# Fitting a nanobody to V-type ATP synthase subunit F

The starting design was a 112-residue nanobody that sat against a helix and the neighbouring loops of an archaeal V-type ATP synthase subunit F. All structures and outcomes here were computed, not measured.

Target sequence: MDDVEMEVAIATTEEMAKGFLLAGFRRVWYPPGEDYTQSLREWFERQVKDEVGIIFIASRLYEKVKDMAERLERERRAYPVVVTIPEGEGEEDPIRRIIKRAIGIEIREGSI

Starting nanobody: EVQLVESGGGLVQAGGSLRLSCVASGITVADESLAWYRQPPGNERDWVATITDTGTYYADSVKGRFTVSRDNAKNTLYLQMNSLEPEDTATYYCWDTYRPIWGQGTLVTVSS

Predicted complex (target, then binder):
């Protein structure tokens, strides 16, 4: 199982993102305020430029970068893989399961 | 590790000017997308200005009055605020798009 060579990037709500930051994730984004589309797109482009392995992005945020994600598929890029995460009830378990399955590491206590 | 420290806030009369500074450590200002946000008392954070390697961008409410800039040698972001109005009263924060790190803020109070 690969260890830390493939990076993970996460765009989600402020509350969830802060949990990921406390867990030691380095590539995390959340809406800094209203009118966040340009900020999100700049963040997304940076992850693509840096060739991160996987981008987890909340479904509502994905709408703002969908064109960029579809462009990656048309260009047949190996990285990044873009995975949407549900924004449902804010339950921790679904997000933790998605991340664990995709990167193969356990989320430490204190993470989301 | 990554730290943003704002300064330069204070009390100023309407029509006056202030320059805010945000000193960064742990990142290289030239490589980042950096922004100023402000939070008026009892309100949500509003975007003010952004500087990227390709340009500067401003909210309509401050365009023509505020100028964002940076000094890469000092690793510092600036906000020059002219023609201040009471509606500009807020705590001003600098913010890093790629690592959602906030400074602690600097208070600007504009008296009528």
């Amino acid at each position: 199982m690969d260890d830390v060579e493939m990076e993970v990037a996460i765009a989600t709500t402020e509350e969830m993102a802060k949990g990921f930051l406390l867990a030691g994730f380095r590539r995390v984004w959340y809406p800094p305020g209203e009118d966040y589309t340009q900020s999100l797109r700049e963040w997304f482009e940076r992850q693509v430029k840096d060739e991160v392995g996987i981008i987890f992005i909340a479904s509502r945020l994905y709408e703002k970068v969908k064109d960029m994600a579809e462009r990656l598929e048309r260009e047949r890029r190996a990285y990044p893989v873009v995975v949407t995460i549900p924004e449902g009830e804010g339950e921790e378990d679904p997000i933790r399961r998605i991340i664990k399955r995709a990167i193969g590491i356990e989320i430490r206590e204190g993470s989301i | 590790e990554v730290q943003l420290v704002e300064s330069g806030g204070g009390l100023v009369q309407a029509g006056g000017s202030l320059r805010l500074s945000c000193v960064a450590s742990g990142i290289t200002v030239a490589d980042e997308s950096l922004a100023w946000y402000r939070q008026p008392p009892g309100n949500e954070r509003d975007w003010v200005a952004t500087i990227t390697d390709t340009g500067t961008y401003y909210a309509d409410s401050v365009k023509g009055r505020f100028t964002v800039s940076r000094d890469n040698a000092k690793n510092t972001l600036y906000l020059q605020m002219n023609s201040l109005e009471p509606e500009d009263t807020a705590t001003y924060y600098c913010w890093d798009t790629y690592r959602p790190i906030w400074g602690q803020g600097t208070l600007v109070t504009v008296s009528s």

Numbering runs sequentially along each chain, with no antibody scheme, and residues belong to the binder unless marked as the target's.

CDR3 supplied most of the packing, with W95, T97, Y98 and P100 spread over a surface that included the target's W29, Y30, P32 and W43. From CDR1, S33 hydrogen-bonded to target E42, and the D31 backbone to target R46. Framework residues Y37, R45 and W102 gathered around target P32, while E44 lay near a like charge, target E34. This design was the first template, the best so far on which each mutant was built.

## Along the target helix

The first mutant was Y57->L/Y98->N. Y57 had grazed target Q38, and Y98 had rested on target W43 and R46. The predicted effect on binding was strongly unfavorable, and no reliable pose emerged. Asparagine probably could not replace a broad ring against tryptophan and arginine, though either swap could have been responsible.

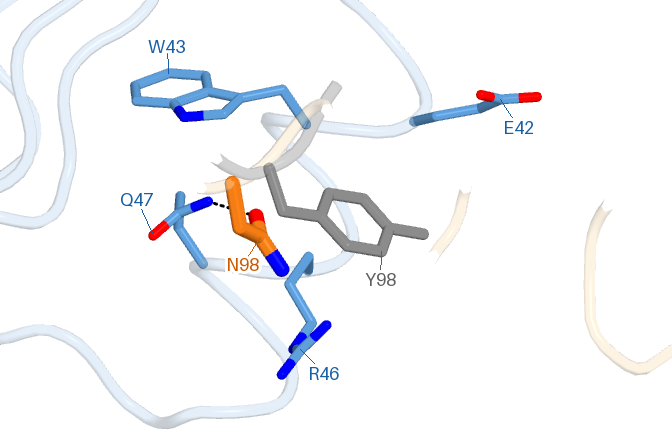
Y98->N beside target E42, W43, R46 and Q47, with the old side chain gray, the new one orange and target residues blue. These views use one predicted model apiece and draw its polar contacts as dashes; only those that persist from model to model count as bonds in the text.

S33->N/Y57->D changed the serine bonded to target E42 and the tyrosine near target Q38. Predicted affinity fell sharply, leaving the binder's placement uncertain. Asparagine may have been too long for the serine's hydrogen bond, and aspartate added negative charge near an acidic surface.

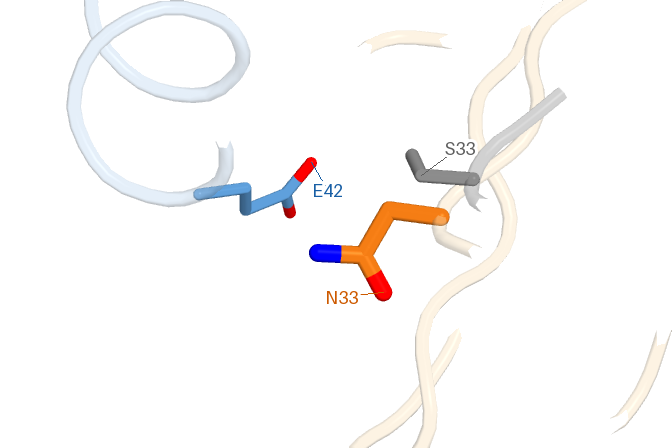
S33->N next to target E42.

T97->S/Y98->F trimmed a methyl group and a hydroxyl from residues lying against target W43, with Y98 also meeting target R46. The mutant was predicted to bind far worse than the template. Without a dependable pose, contacts could not explain why such small changes cost so much.

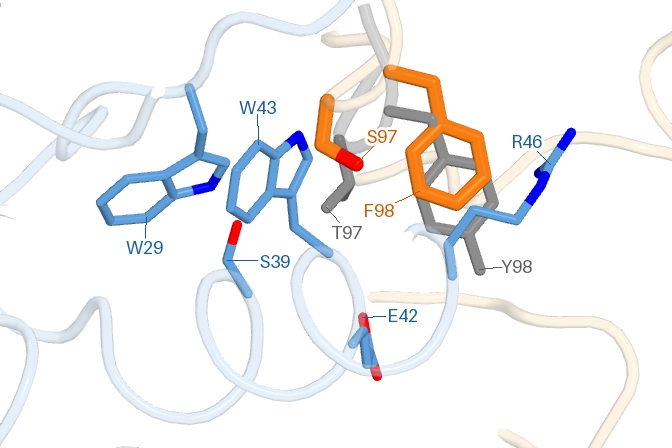
T97->S/Y98->F among target W29, S39, E42, W43 and R46.

In D31->S/Y57->F, the old residues had provided a backbone hydrogen bond to target R46 and a glancing contact with target Q38. The binder was expected to attach about as firmly as before. F57 settled against target Q38, while S31 only brushed target R46, so a gain may have offset a loss. Neither swap was kept.

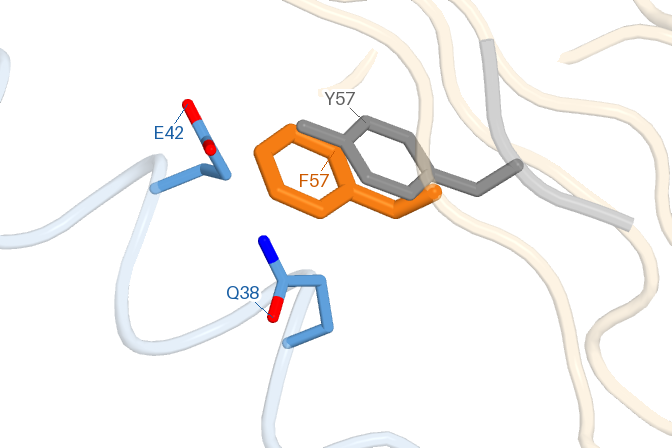
Y57->F with target Q38 and E42.

## CDR3 and the aromatic patch

W95->T/T97->D replaced the tryptophan covering target W29, P32 and S39, and the threonine against target W43. The modelled interaction lost much of its strength and had no clear geometry. Removing a large ring and placing a charge beside aromatic residues were both plausible costs.

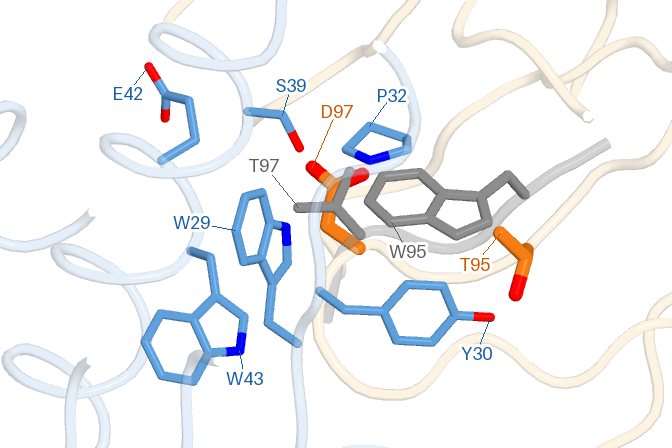
W95->T/T97->D amid target W29, Y30, P32, S39 and W43.

W95->Y/Y98->R put a smaller ring at the site facing target W29, P32 and S39, and a positive charge at the one facing target W43 and R46. The computed effect was highly unfavorable, with no trustworthy pose. Tyrosine may have covered too little surface, or the new arginine may have been repelled by target R46.

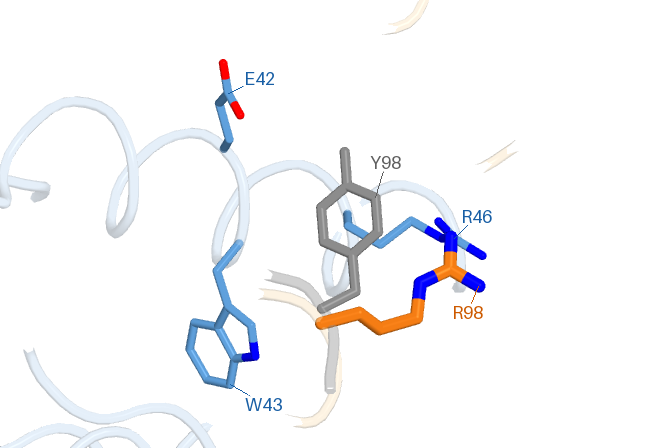
Y98->R laid onto the earlier design's pose, near target E42, W43 and R46.

Y98->Q/P100->V altered the same tyrosine along with the proline nestled against target L21, V28 and Y30. Predicted affinity dropped steeply, and the binder could not be placed with confidence. Loss of the ring at 98 was again a suspect, although replacing proline could also have loosened the loop.

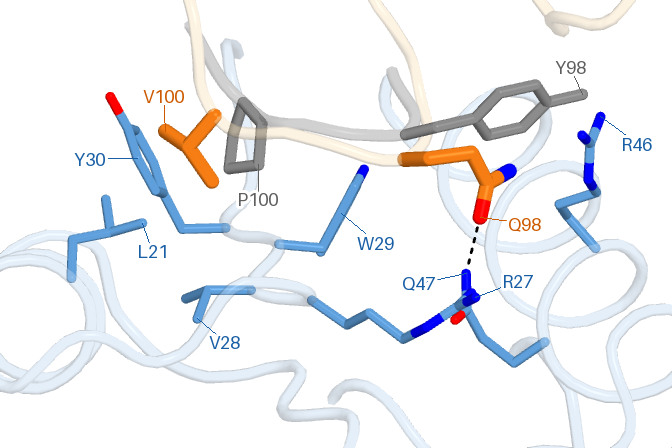
Y98->Q/P100->V with target L21, V28, Y30 and R46.

## CDR2 and the surface around target E42

T52->S/Y98->F changed a threonine that scarcely reached target E42 and the tyrosine on target W43 and R46. Carrying these swaps, the binder was predicted to bind better, and it became the template.

S52 now hydrogen-bonded to target E42, as did the unchanged T54. F98 kept the tyrosine's packing partners, while P100 lost its packing against target V28. The smaller serine may have let CDR2 present its hydroxyls to the carboxylate, though neither swap was tested alone. Since phenylalanine was tolerated here, T97->S became the likelier culprit in the earlier T97->S/Y98->F mutant.

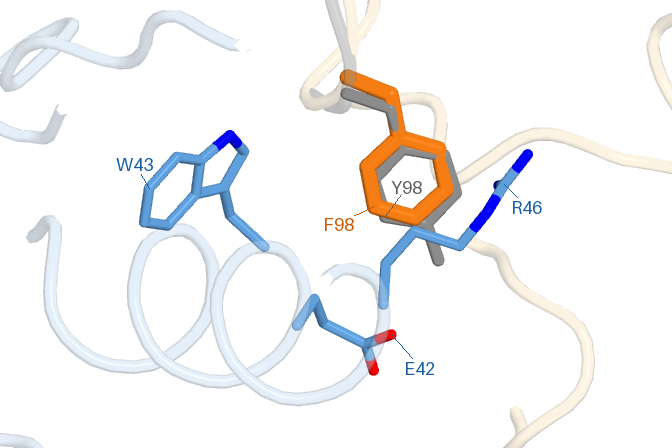
Y98->F beside target E42, W43 and R46.

S52->L/Y57->K replaced that new hydrogen-bond donor and the tyrosine that now leaned on target Q38. The binder was expected to attach far less firmly. L52 pressed against target E42 but had no hydroxyl to offer, T54 lost its bond to the same glutamate, and K57 only skimmed target Q38. P100 regained target V28, apparently too little compensation.

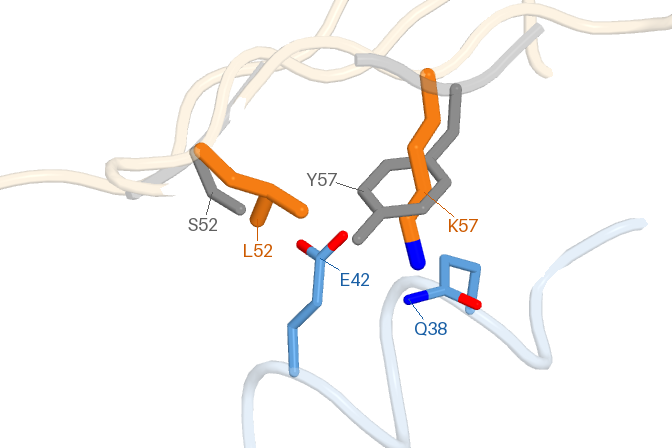
S52->L/Y57->K facing target Q38 and E42.

Y57->S/F98->E exchanged the ring on target Q38 and the ring on target W43 and R46 for polar side chains. The predicted interaction was much weaker than the template's, with no settled pose. Glutamate could in principle pair with arginine, but lost aromatic packing probably mattered more.

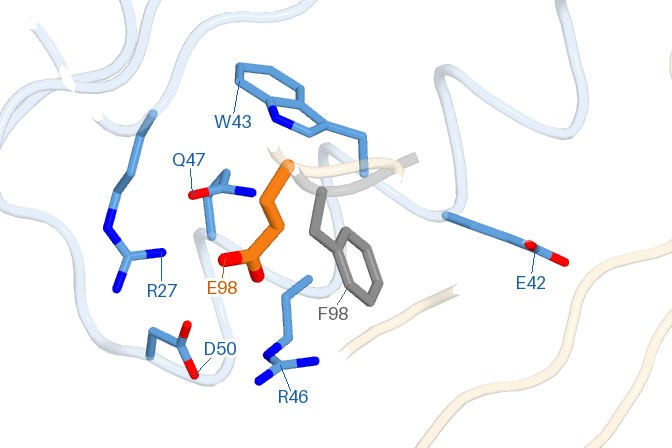
F98->E surrounded by target E42, W43, R46 and D50.

T54->E/P100->A changed the threonine bonded to target E42 and the proline touching target L21 and Y30. The predicted effect was favorable, and both swaps joined the template. E54 made only slight contact with target E42, and A100 packed against target Y30 alone. These contacts did not explain the gain, especially with two glutamates now close together. Alanine may have allowed CDR3 to relax.

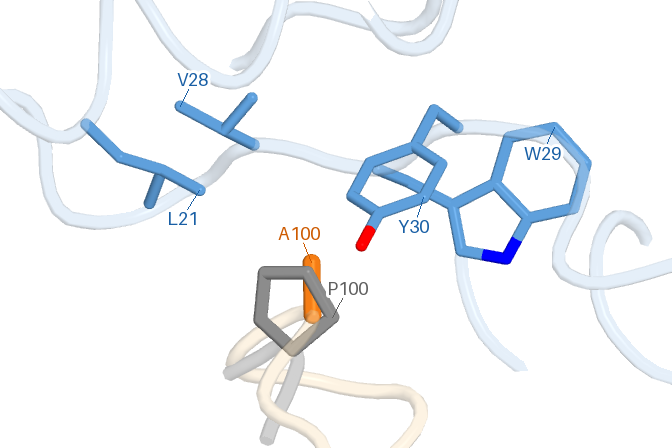
P100->A alongside target L21, V28, W29 and Y30.

## Across the CDR loops

W95->L/A100->L put leucine in place of the tryptophan on target W29 and P32 and the alanine on target Y30. Computed affinity fell a long way, and no convincing pose was found. Leucine may have been too small at 95, too bulky at 100, or both.

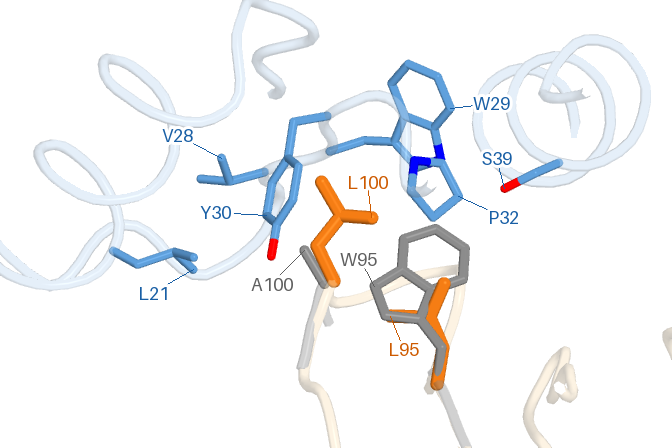
W95->L/A100->L laid onto the earlier design's pose, with target L21, W29, Y30 and P32.

S33->N/S52->R replaced the serines that hydrogen-bonded to target E42. This mutant was predicted to bind much worse than the template, and its position was unresolved. Arginine offered a complementary charge, but the site may have had room only for short donors.

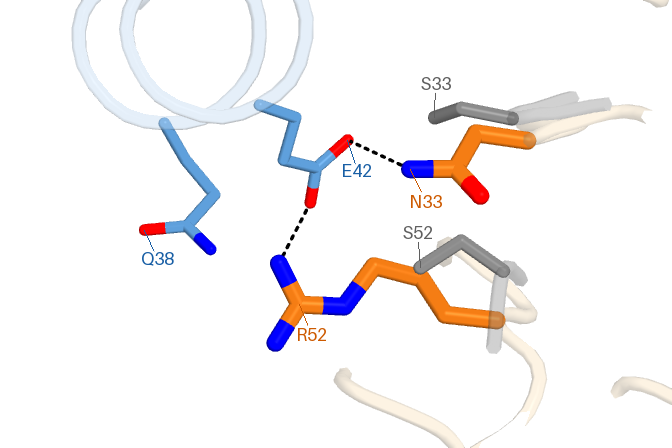
S33->N/S52->R near target Q38 and E42.

S33->N/A100->Q introduced amides where serine had bonded to target E42 and alanine had met target Y30. The binder was expected to hold on far less firmly, with no reliable arrangement. Every mutant containing N33 had fared badly, which cast suspicion on it, although it always came with another swap.

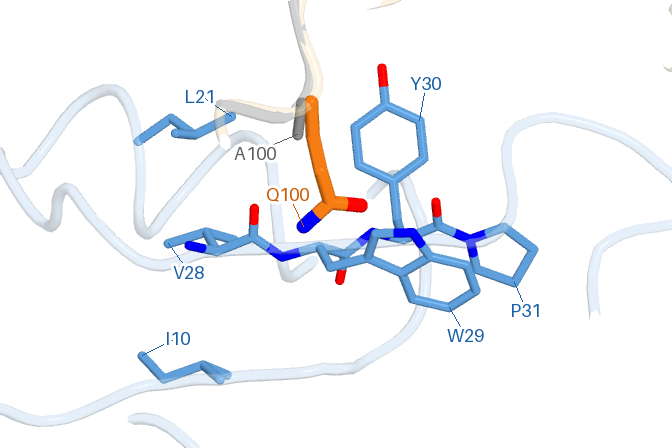
A100->Q laid onto the earlier design's pose, among target L21, V28, W29 and Y30.

W95->G/F98->Y removed the side chain lying on target W29 and P32 and restored tyrosine against target W43 and R46. The modelled interaction weakened greatly and lacked a credible pose. Because tyrosine had served at 98 in the starting design, the missing tryptophan was the likelier cause.

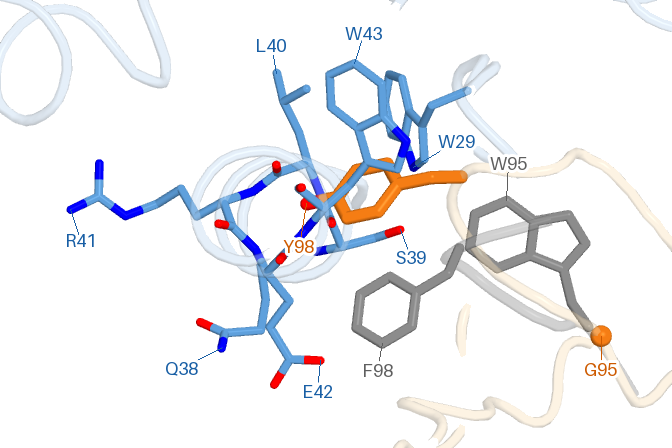
W95->G/F98->Y laid onto the earlier design's pose, beside target W29, S39, E42 and W43.

T97->N/R99->K changed a threonine resting on target S39 and W43 and an arginine at the fringe of target L21 and V28. The predicted effect on binding was favorable, and the pair was kept.

N97 hydrogen-bonded to target W29 and to both the side chain and backbone of target S39, while still packing against that serine. K99 remained as peripheral as the arginine had been. An amide can both donate and accept hydrogen bonds, so N97 plausibly suited these polar groups, although its contribution was not separated from that of K99.

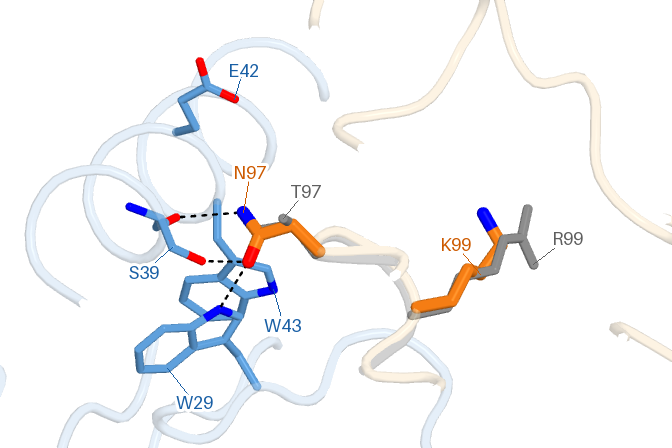
T97->N/R99->K with target W29, S39, E42 and W43.

## The whole interface

The best design carried T52->S/T54->E/T97->N/Y98->F/R99->K/P100->A. It was predicted to bind far better than the start, with a confidently modelled interface.

Final nanobody: EVQLVESGGGLVQAGGSLRLSCVASGITVADESLAWYRQPPGNERDWVATISDEGTYYADSVKGRFTVSRDNAKNTLYLQMNSLEPEDTATYYCWDNFKAIWGQGTLVTVSS

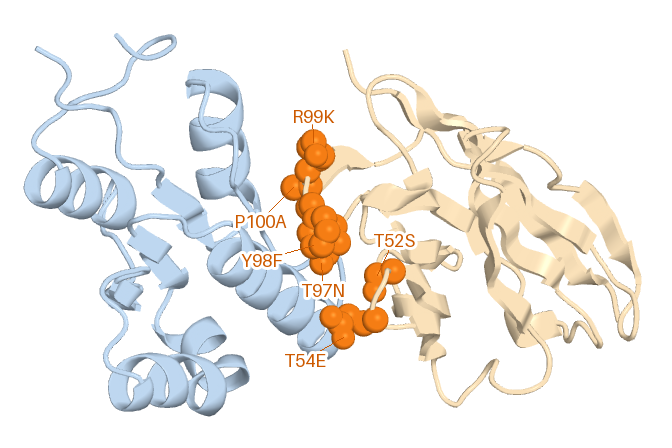
The final complex, with the target pale blue, the binder pale orange and side chains that differ from the start as orange spheres.

The predictions favored aromatic packing: tryptophan at 95 against target Y30 and P32, phenylalanine or tyrosine at 98 against target W43 and R46, and a ring at 57 beside target Q38. Framework Y37, W47 and W102 also touched the target's loops but were never varied.

Around those rings, they favored compact polar side chains, with serines at 33 and 52 for target E42 and asparagine at 97 for target W29 and S39. Alanine sufficed at 100, while the contacts showed no clear advantage for E54 or K99.

Because all swaps came in pairs, the warnings for single positions remain inferences. The predictions argued against shrinking W95, putting a nonaromatic polar or charged residue at 98, enlarging the serines at 33 and 52, using serine or aspartate at 97, and adding bulk at 100.